Mutating an antibody Fv against a PaaI family thioesterase

The surface this antibody covers is mostly a stretch of β-strands, bordered by loops and an N-terminal helix, on a PaaI family thioesterase from Pseudomonadota. It mixes threonines and small hydrophobic side chains with charges of both signs. Structures and outcomes here are computed rather than measured, with each mutation's effect inferred from a model of the complex.

Target sequence: MTPALAQAFLSENFAPWVLALNPTVTEIGERGTTLSIPITPELNRTGGIVSGQAITALADTAMVLACGGHLGAMTPVGTVTLDTQFLRPASGDGLRAVAEVTRAGRSMIFARCTVIAEPRGTPVAMATATFAR

Starting Fv: VH: DVQLQESGPSLVKPSQTLSLTCSVTGDSLEYFDPSWIRKFPGNRLEYMGYVSYTGSTNYNPSLKSRISITRDTSKNQYYLDLNSVTTEDTATYYCANKQGEYWGQGTLVTVSA VL: DIVLTQSPATLSVTPGNSVSLSCRASQSVSKYLHWYQQKSHESPRLLIKFATILASGIPSRFSGSGSGTDFTLSINSVETEDFGMYFCQQQGDSPYTFGGGTKLEIK

This is the structural model for those sequences.
Amino acid sequence: MTPALAQAFLSENFAPWVLALNPTVTEIGERGTTLSIPITPELNRTGGIVSGQAITALADTAMVLACGGHLGAMTPVGTVTLDTQFLRPASGDGLRAVAEVTRAGRSMIFARCTVIAEPRGTPVAMATATFAR
Amino acid sequence: DVQLQESGPSLVKPSQTLSLTCSVTGDSLEYFDPSWIRKFPGNRLEYMGYVSYTGSTNYNPSLKSRISITRDTSKNQYYLDLNSVTTEDTATYYCANKQGEYWGQGTLVTVSA
Amino acid sequence: DIVLTQSPATLSVTPGNSVSLSCRASQSVSKYLHWYQQKSHESPRLLIKFATILASGIPSRFSGSGSGTDFTLSINSVETEDFGMYFCQQQGDSPYTFGGGTKLEIK
Repeated sequence: MTPALAQAFLSENFAPWVLALNPTVTEIGERGTTLSIPITPELNRTGGIVSGQAITALADTAMVLACGGHLGAMTPVGTVTLDTQFLRPASGDGLRAVAEVTRAGRSMIFARCTVIAEPRGTPVAMATATFAR
Repeated sequence: DVQLQESGPSLVKPSQTLSLTCSVTGDSLEYFDPSWIRKFPGNRLEYMGYVSYTGSTNYNPSLKSRISITRDTSKNQYYLDLNSVTTEDTATYYCANKQGEYWGQGTLVTVSA
Repeated sequence: DIVLTQSPATLSVTPGNSVSLSCRASQSVSKYLHWYQQKSHESPRLLIKFATILASGIPSRFSGSGSGTDFTLSINSVETEDFGMYFCQQQGDSPYTFGGGTKLEIK
């Protein structure tokens, strides 16, 4: 599994509004997956900080890709739960979502994600999710 | 905010191991992906490899039997070990993050008898 | 290994004019192409990441375009501080590789 293959899967299988975040897979593998987006004015809410909706969409997408990275093959999964905690206001040049699978069972996959603001490297959100396979 | 600095010997004899340290300072380095790049005489750059924050390694196949990149997150340091060096390993060695946003100043290492 | 061929090897330009530097990959690297500047006695400086995204702190006169195998770095209205070496780098497949560089010099 390579970032280029995961990028193609992302482009072919995700909704246009998610792709409008301009996401780039920078790492994918059994141990973890990283997805990055630039911060643009379209992502900001009133007050000039990145909206929680953008952060949540990024984290969900990163964890879906992490399922494929962990399994060694991209397979559609369905999100069953998604919980996002916003730790601090998000601003900067970009966001980096660092996702990993914590457990993969026969029918369910459990994942977590930390969202990091760049260039400072500050965690701005944490998420957990469960997926049906 | 993030700063990288290489340290180690400037002269290494053939057949020895070249060992370099990269010291990292700045906010939140927990998700840093350490990498090493070298520049040969004549301006040719070579990506030696990286270790992801997960611990996964990605080494240049031309070096994989000789190279080790490791990290100590408690010290915010990471390391290059290159075994069995020859004069062809003479280069300026840079530490950087995988994405190339931060670079050390570079350290010239000469391999000579 | 993916070979990156940069052209021209040397580009002479009068400050104020615009230039384009080419990087061609031997096989597709998707968007995983980055551009660096390196001046004498300095470390490389990231200019453009993922073919088109301006790196933090880089002036807007720099821009990148392309995808797949053909990539271009453009400098609109070259300034005297822009002279130096320019390298492309791919991270689409291992091992990651650099181009041979383009020297931008004053005409």

Binder residues are marked HC (heavy chain) or LC (light chain) and numbered sequentially along each chain, not by an antibody scheme. Unmarked residues belong to the target. Each design is made from, and compared with, the parent, meaning the best sequence up to that point.

The first design puts arginine in place of HC Tyr53, in CDR-H2, and is predicted to be strongly deleterious. The tyrosine rests against Val98, whereas with arginine the model cannot place the antibody reliably. A flexible, charged side chain is probably a poor substitute for a ring on this hydrophobic spot. The parent is kept.

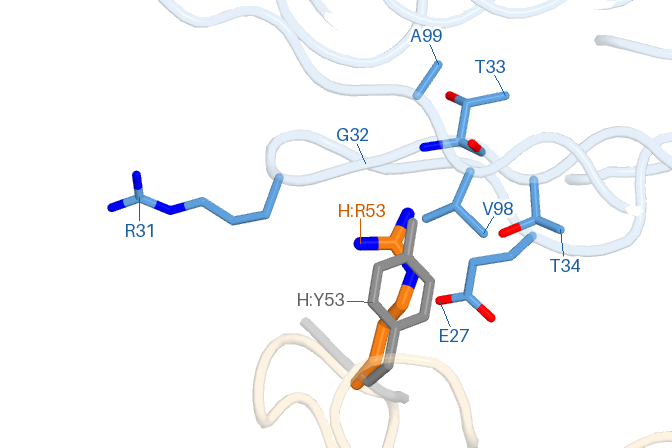
Arginine in place of HC Tyr53 near Val98 and Ala99, with the old side chain gray, the new one orange and target residues blue. In every panel, a dashed line is a polar contact in that particular model; only those that persist from model to model count as bonds in the text.

With asparagine in place of LC Ser30, in CDR-L1, the modelled interaction gets weaker. The serine has no consistent partner, while the asparagine lies against Gln7 on the helix. Elsewhere, HC Tyr53 gains a hydrogen bond to Thr34 and HC Ser28 loses its bond to the Gly121 backbone. These exchanges do not clearly explain the decline, and the serine stays.

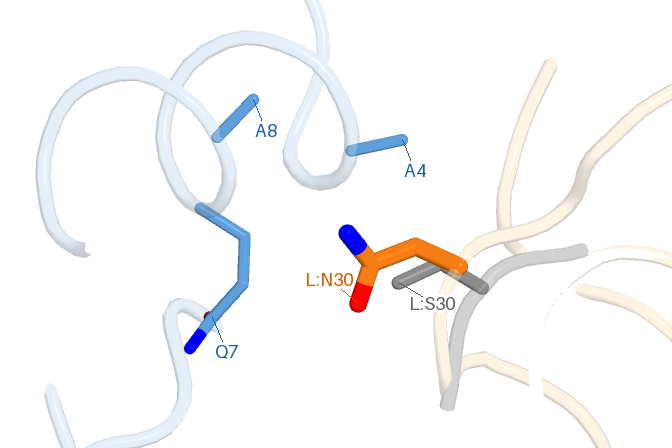
Asparagine in place of LC Ser30, with Ala4, Gln7 and Ala8.

Glutamine in place of HC Gly55, in CDR-H2, together with histidine in place of LC Lys31, in CDR-L1, is computed to be highly unfavorable. In the parent, the glycine makes no lasting contact, while the lysine lies along Gln7 and Thr24 and hydrogen-bonds to the latter. The double mutant has no dependable binding mode. Losing the lysine's reach or the glycine's backbone freedom could be responsible, and both mutations are dropped.

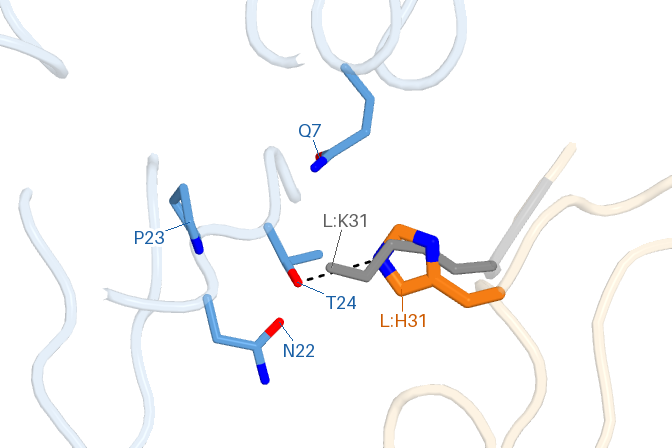
Histidine in place of LC Lys31, with Gln7, Asn22, Pro23 and Thr24.

Asparagine in place of HC Tyr31, in CDR-H1, makes the modelled interaction much weaker. The tyrosine covers Val98, Thr114 and Ile116, hydrogen-bonds to Thr114, and bonds to Arg96 through its own backbone. With asparagine, the antibody's position becomes uncertain, plausibly because a short, polar side chain cannot cover this largely nonpolar patch. The tyrosine is retained.

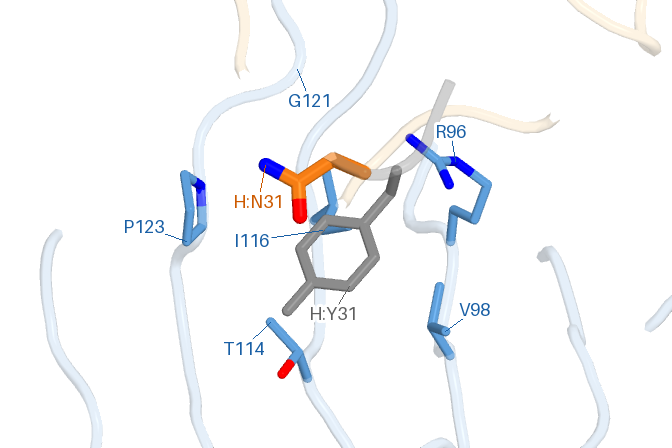
Asparagine in place of HC Tyr31, with Arg96, Val98, Thr114 and Ile116.

The next design changes CDR-L2, with isoleucine in place of LC Phe50 and aspartate in place of LC Ser56, and is predicted to be strongly deleterious. The parent's phenylalanine lies over Thr24 and Thr26, and its serine touches and hydrogen-bonds to Asp93. No reliable arrangement emerges for the mutant. Isoleucine lacks the flat ring, and aspartate would bring a negative charge beside Asp93, so either could be at fault. Neither is kept.

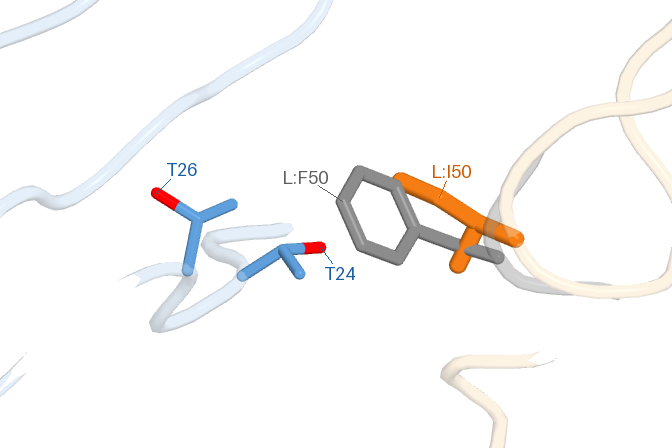
Isoleucine in place of LC Phe50, with Thr24 and Thr26.

Methionine in place of HC Tyr31 is computed to be very unfavorable. The model again fails to settle on a placement, so no new contacts can be read. Methionine is hydrophobic, which suggests that the patch of Val98, Thr114 and Ile116 needs something more, perhaps the breadth and rigidity of a ring. The parent is unchanged.

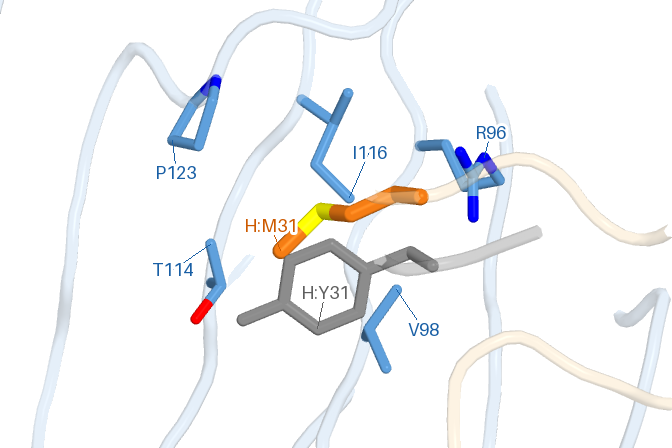
Methionine in place of HC Tyr31, with Val98, Thr114 and Ile116.

Glutamate in place of HC Asp33, in CDR-H1, is predicted to be beneficial. The aspartate sits near the like charge of Glu27. Glutamate, longer by one methylene, forms a salt bridge with Arg96, the likely source of the gain. Around it, HC Ser56 gains a hydrogen bond to Arg31 and LC Ile53 meets Pro38. HC Thr54 leaves Arg31, and the hydrogen bonds from HC Tyr31 to Thr114 and HC Ser52 to Glu27 disappear. This design becomes the parent.

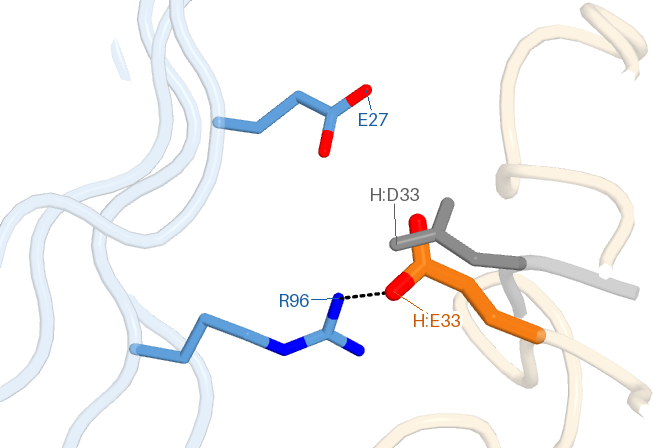
Glutamate in place of HC Asp33, with Glu27 and Arg96.

Combining threonine in place of HC Tyr50, in CDR-H2, with asparagine in place of LC Phe50 greatly weakens the modelled interaction. The tyrosine hydrogen-bonds to Glu27 in the parent, but the threonine has no regular contact. The asparagine still meets Thr24 but loses Thr26. Shrinking both rings probably leaves this strand poorly covered, though the share of each is unknown. Both are discarded.

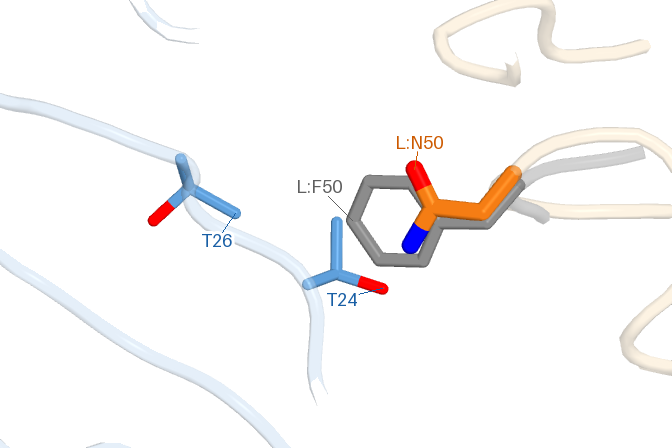
Asparagine in place of LC Phe50, with Thr24 and Thr26.

Phenylalanine in place of HC Lys98, in CDR-H3, is computed to be unfavorable. The parent's lysine hydrogen-bonds to the Thr26 backbone and forms a salt bridge with Glu27. The ring can do neither and only grazes both residues. HC Glu33 also ends up near Glu27, with the lysine no longer there to offset their charges. The mutation is not carried forward.

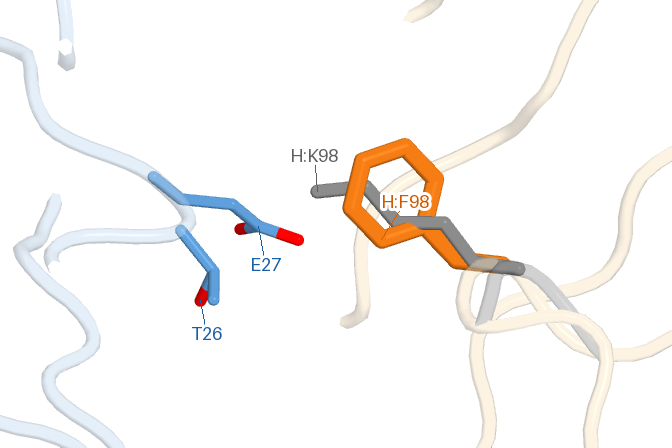
Phenylalanine in place of HC Lys98, with Thr26 and Glu27.

For glycine in place of HC Lys98, the prediction is strongly deleterious. Steady contact with Thr26 and Glu27 vanishes, HC Glu33 again approaches Glu27, and LC Ile53 leaves Pro38, although HC Tyr31 recovers its bond to Thr114. Since both a bulky replacement and a minimal one fare worse, the lysine's charged amino group appears to be what matters. The lysine stays.

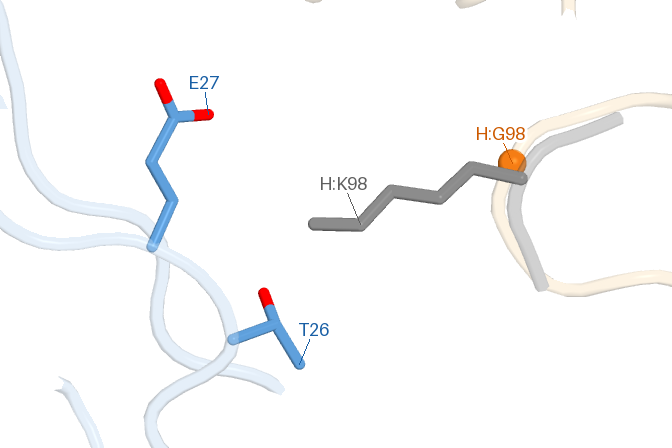
Glycine in place of HC Lys98, with Thr26 and Glu27.

With phenylalanine in place of HC Tyr102, in CDR-H3, and glutamine in place of LC Ile53, in CDR-L2, the modelled interaction gets stronger. Old and new residues have the same partners, Pro119 for the HC position and Pro38 for the LC position. HC Tyr31 regains its hydrogen bond to Thr114, while HC Ser56 loses its bond to Arg31. The contacts offer no clear explanation, and neither mutation can be credited alone. Both enter the new parent.

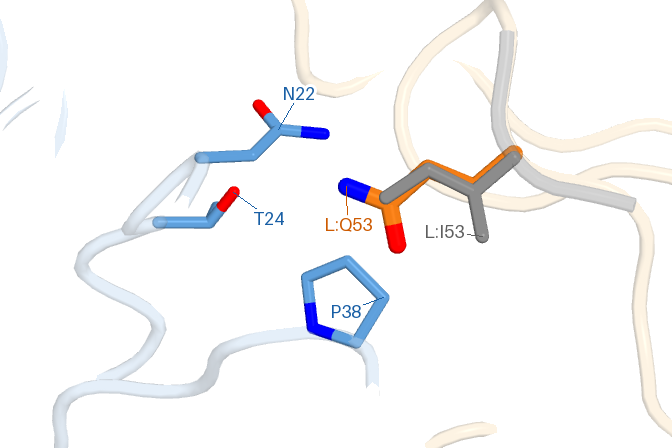
Glutamine in place of LC Ile53, with Asn22, Thr24 and Pro38.

Leucine in place of LC Tyr32, in CDR-L1, is computed to be favorable. The tyrosine touches Pro3, Ala4, Thr24 and Val25, and hydrogen-bonds to Gln7 and the backbones of Pro3 and Val25. Leucine keeps only the packing against Pro3 and Thr24. However, LC Ser30 now meets Ala4 and Gln7, and LC Gly92 makes a backbone-to-backbone hydrogen bond with Ala4. The smaller side chain may let the light chain settle closer to the helix. Despite losing a salt bridge from HC Asp1 to Arg120 and the bond from HC Tyr50 to Glu27, this design takes over as parent.

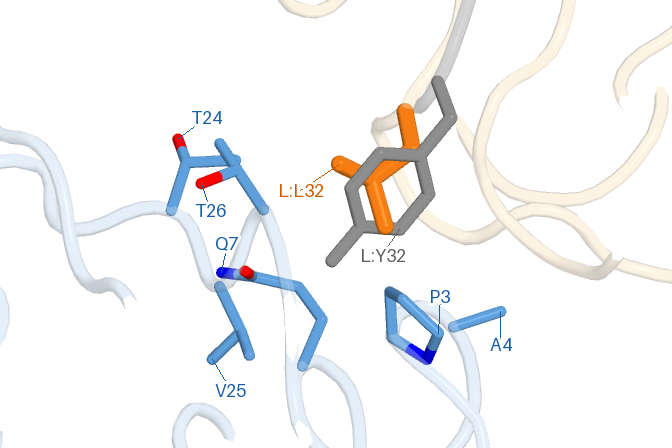
Leucine in place of LC Tyr32, with Pro3, Ala4, Gln7, Thr24 and Val25.

Glutamine in place of HC Tyr31 is predicted to be highly deleterious. The backbone bond to Arg96 survives, but the side chain leaves Val98, Thr114 and Ile116 for Gly121. HC Ser28 loses its hold on Gly121, and LC Ser56 its hydrogen bond to Asp93. As with asparagine and methionine, the missing aromatic ring seems the likeliest cause. The parent keeps its tyrosine.

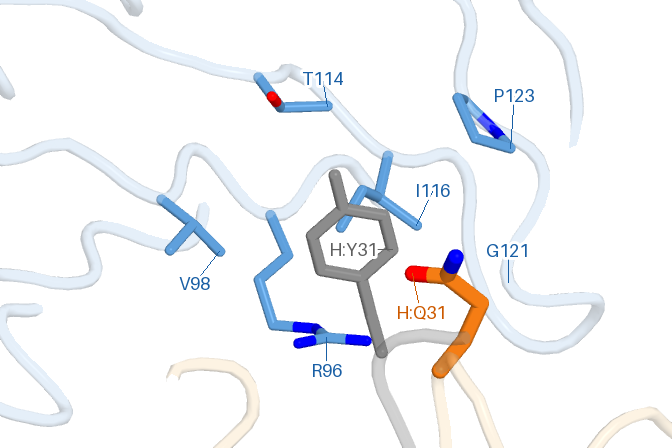
Glutamine in place of HC Tyr31, with Arg96, Val98, Thr114, Ile116 and Gly121.

Tryptophan in place of HC Tyr50 is predicted to be neutral. In this parent the tyrosine only brushes Glu27, and the larger indole rests against it. There seems to be room for the ring, but little to gain from laying it on a charged residue. The mutation is not adopted.

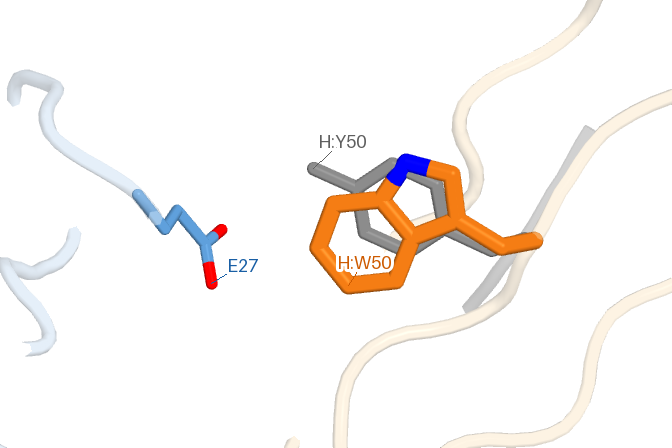
Tryptophan in place of HC Tyr50, with Glu27.

Leucine in place of LC Gln53 leaves the modelled interaction about the same. Both side chains lie against Pro38, as isoleucine did earlier, suggesting that this contact cares little about polarity. The glutamine remains.

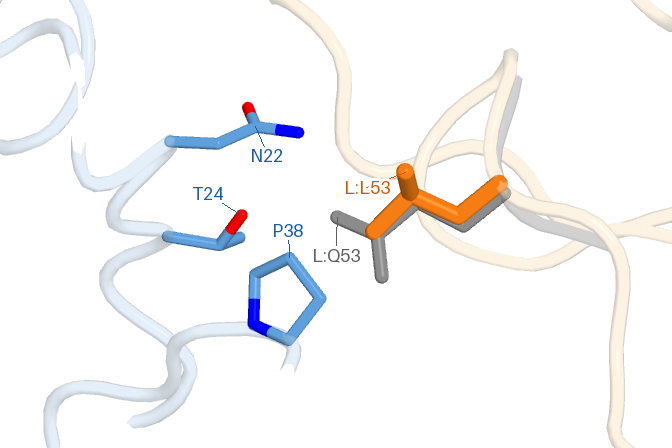
Leucine in place of LC Gln53, with Asn22, Thr24 and Pro38.

The best design overall carries glutamate in place of HC Asp33, phenylalanine in place of HC Tyr102, leucine in place of LC Tyr32 and glutamine in place of LC Ile53. Its interface is confidently modelled, and its predicted interaction is much stronger than that of the starting Fv.

Final Fv: VH: DVQLQESGPSLVKPSQTLSLTCSVTGDSLEYFEPSWIRKFPGNRLEYMGYVSYTGSTNYNPSLKSRISITRDTSKNQYYLDLNSVTTEDTATYYCANKQGEFWGQGTLVTVSA VL: DIVLTQSPATLSVTPGNSVSLSCRASQSVSKLLHWYQQKSHESPRLLIKFATQLASGIPSRFSGSGSGTDFTLSINSVETEDFGMYFCQQQGDSPYTFGGGTKLEIK

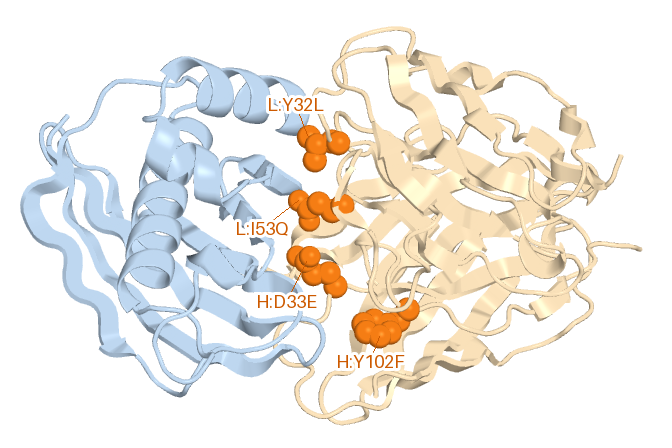
The whole final complex, with the target pale blue, the binder pale orange and the side chains that differ from the start as orange spheres.

Against this target, the predictions favor aromatic cover for the strands, with tyrosine at HC 31 over Val98, Thr114 and Ile116, and tyrosine at HC 53 on Val98. Phenylalanine at LC 50, over Thr24 and Thr26, also looks worth keeping, though it was only replaced alongside other mutations. They favor matched charges that reach their partners: lysine at HC 98 for Glu27 and the Thr26 backbone, and glutamate at HC 33 for Arg96, even though it remains near Glu27. By the helix, they prefer leucine to tyrosine at LC 32 and serine to asparagine at LC 30.

There is latitude at HC 50, between tyrosine and tryptophan, and at LC 53, between glutamine and leucine. The changes the predictions disfavor most clearly are non-aromatic side chains at HC 31, arginine at HC 53 and loss of the positive charge at HC 98.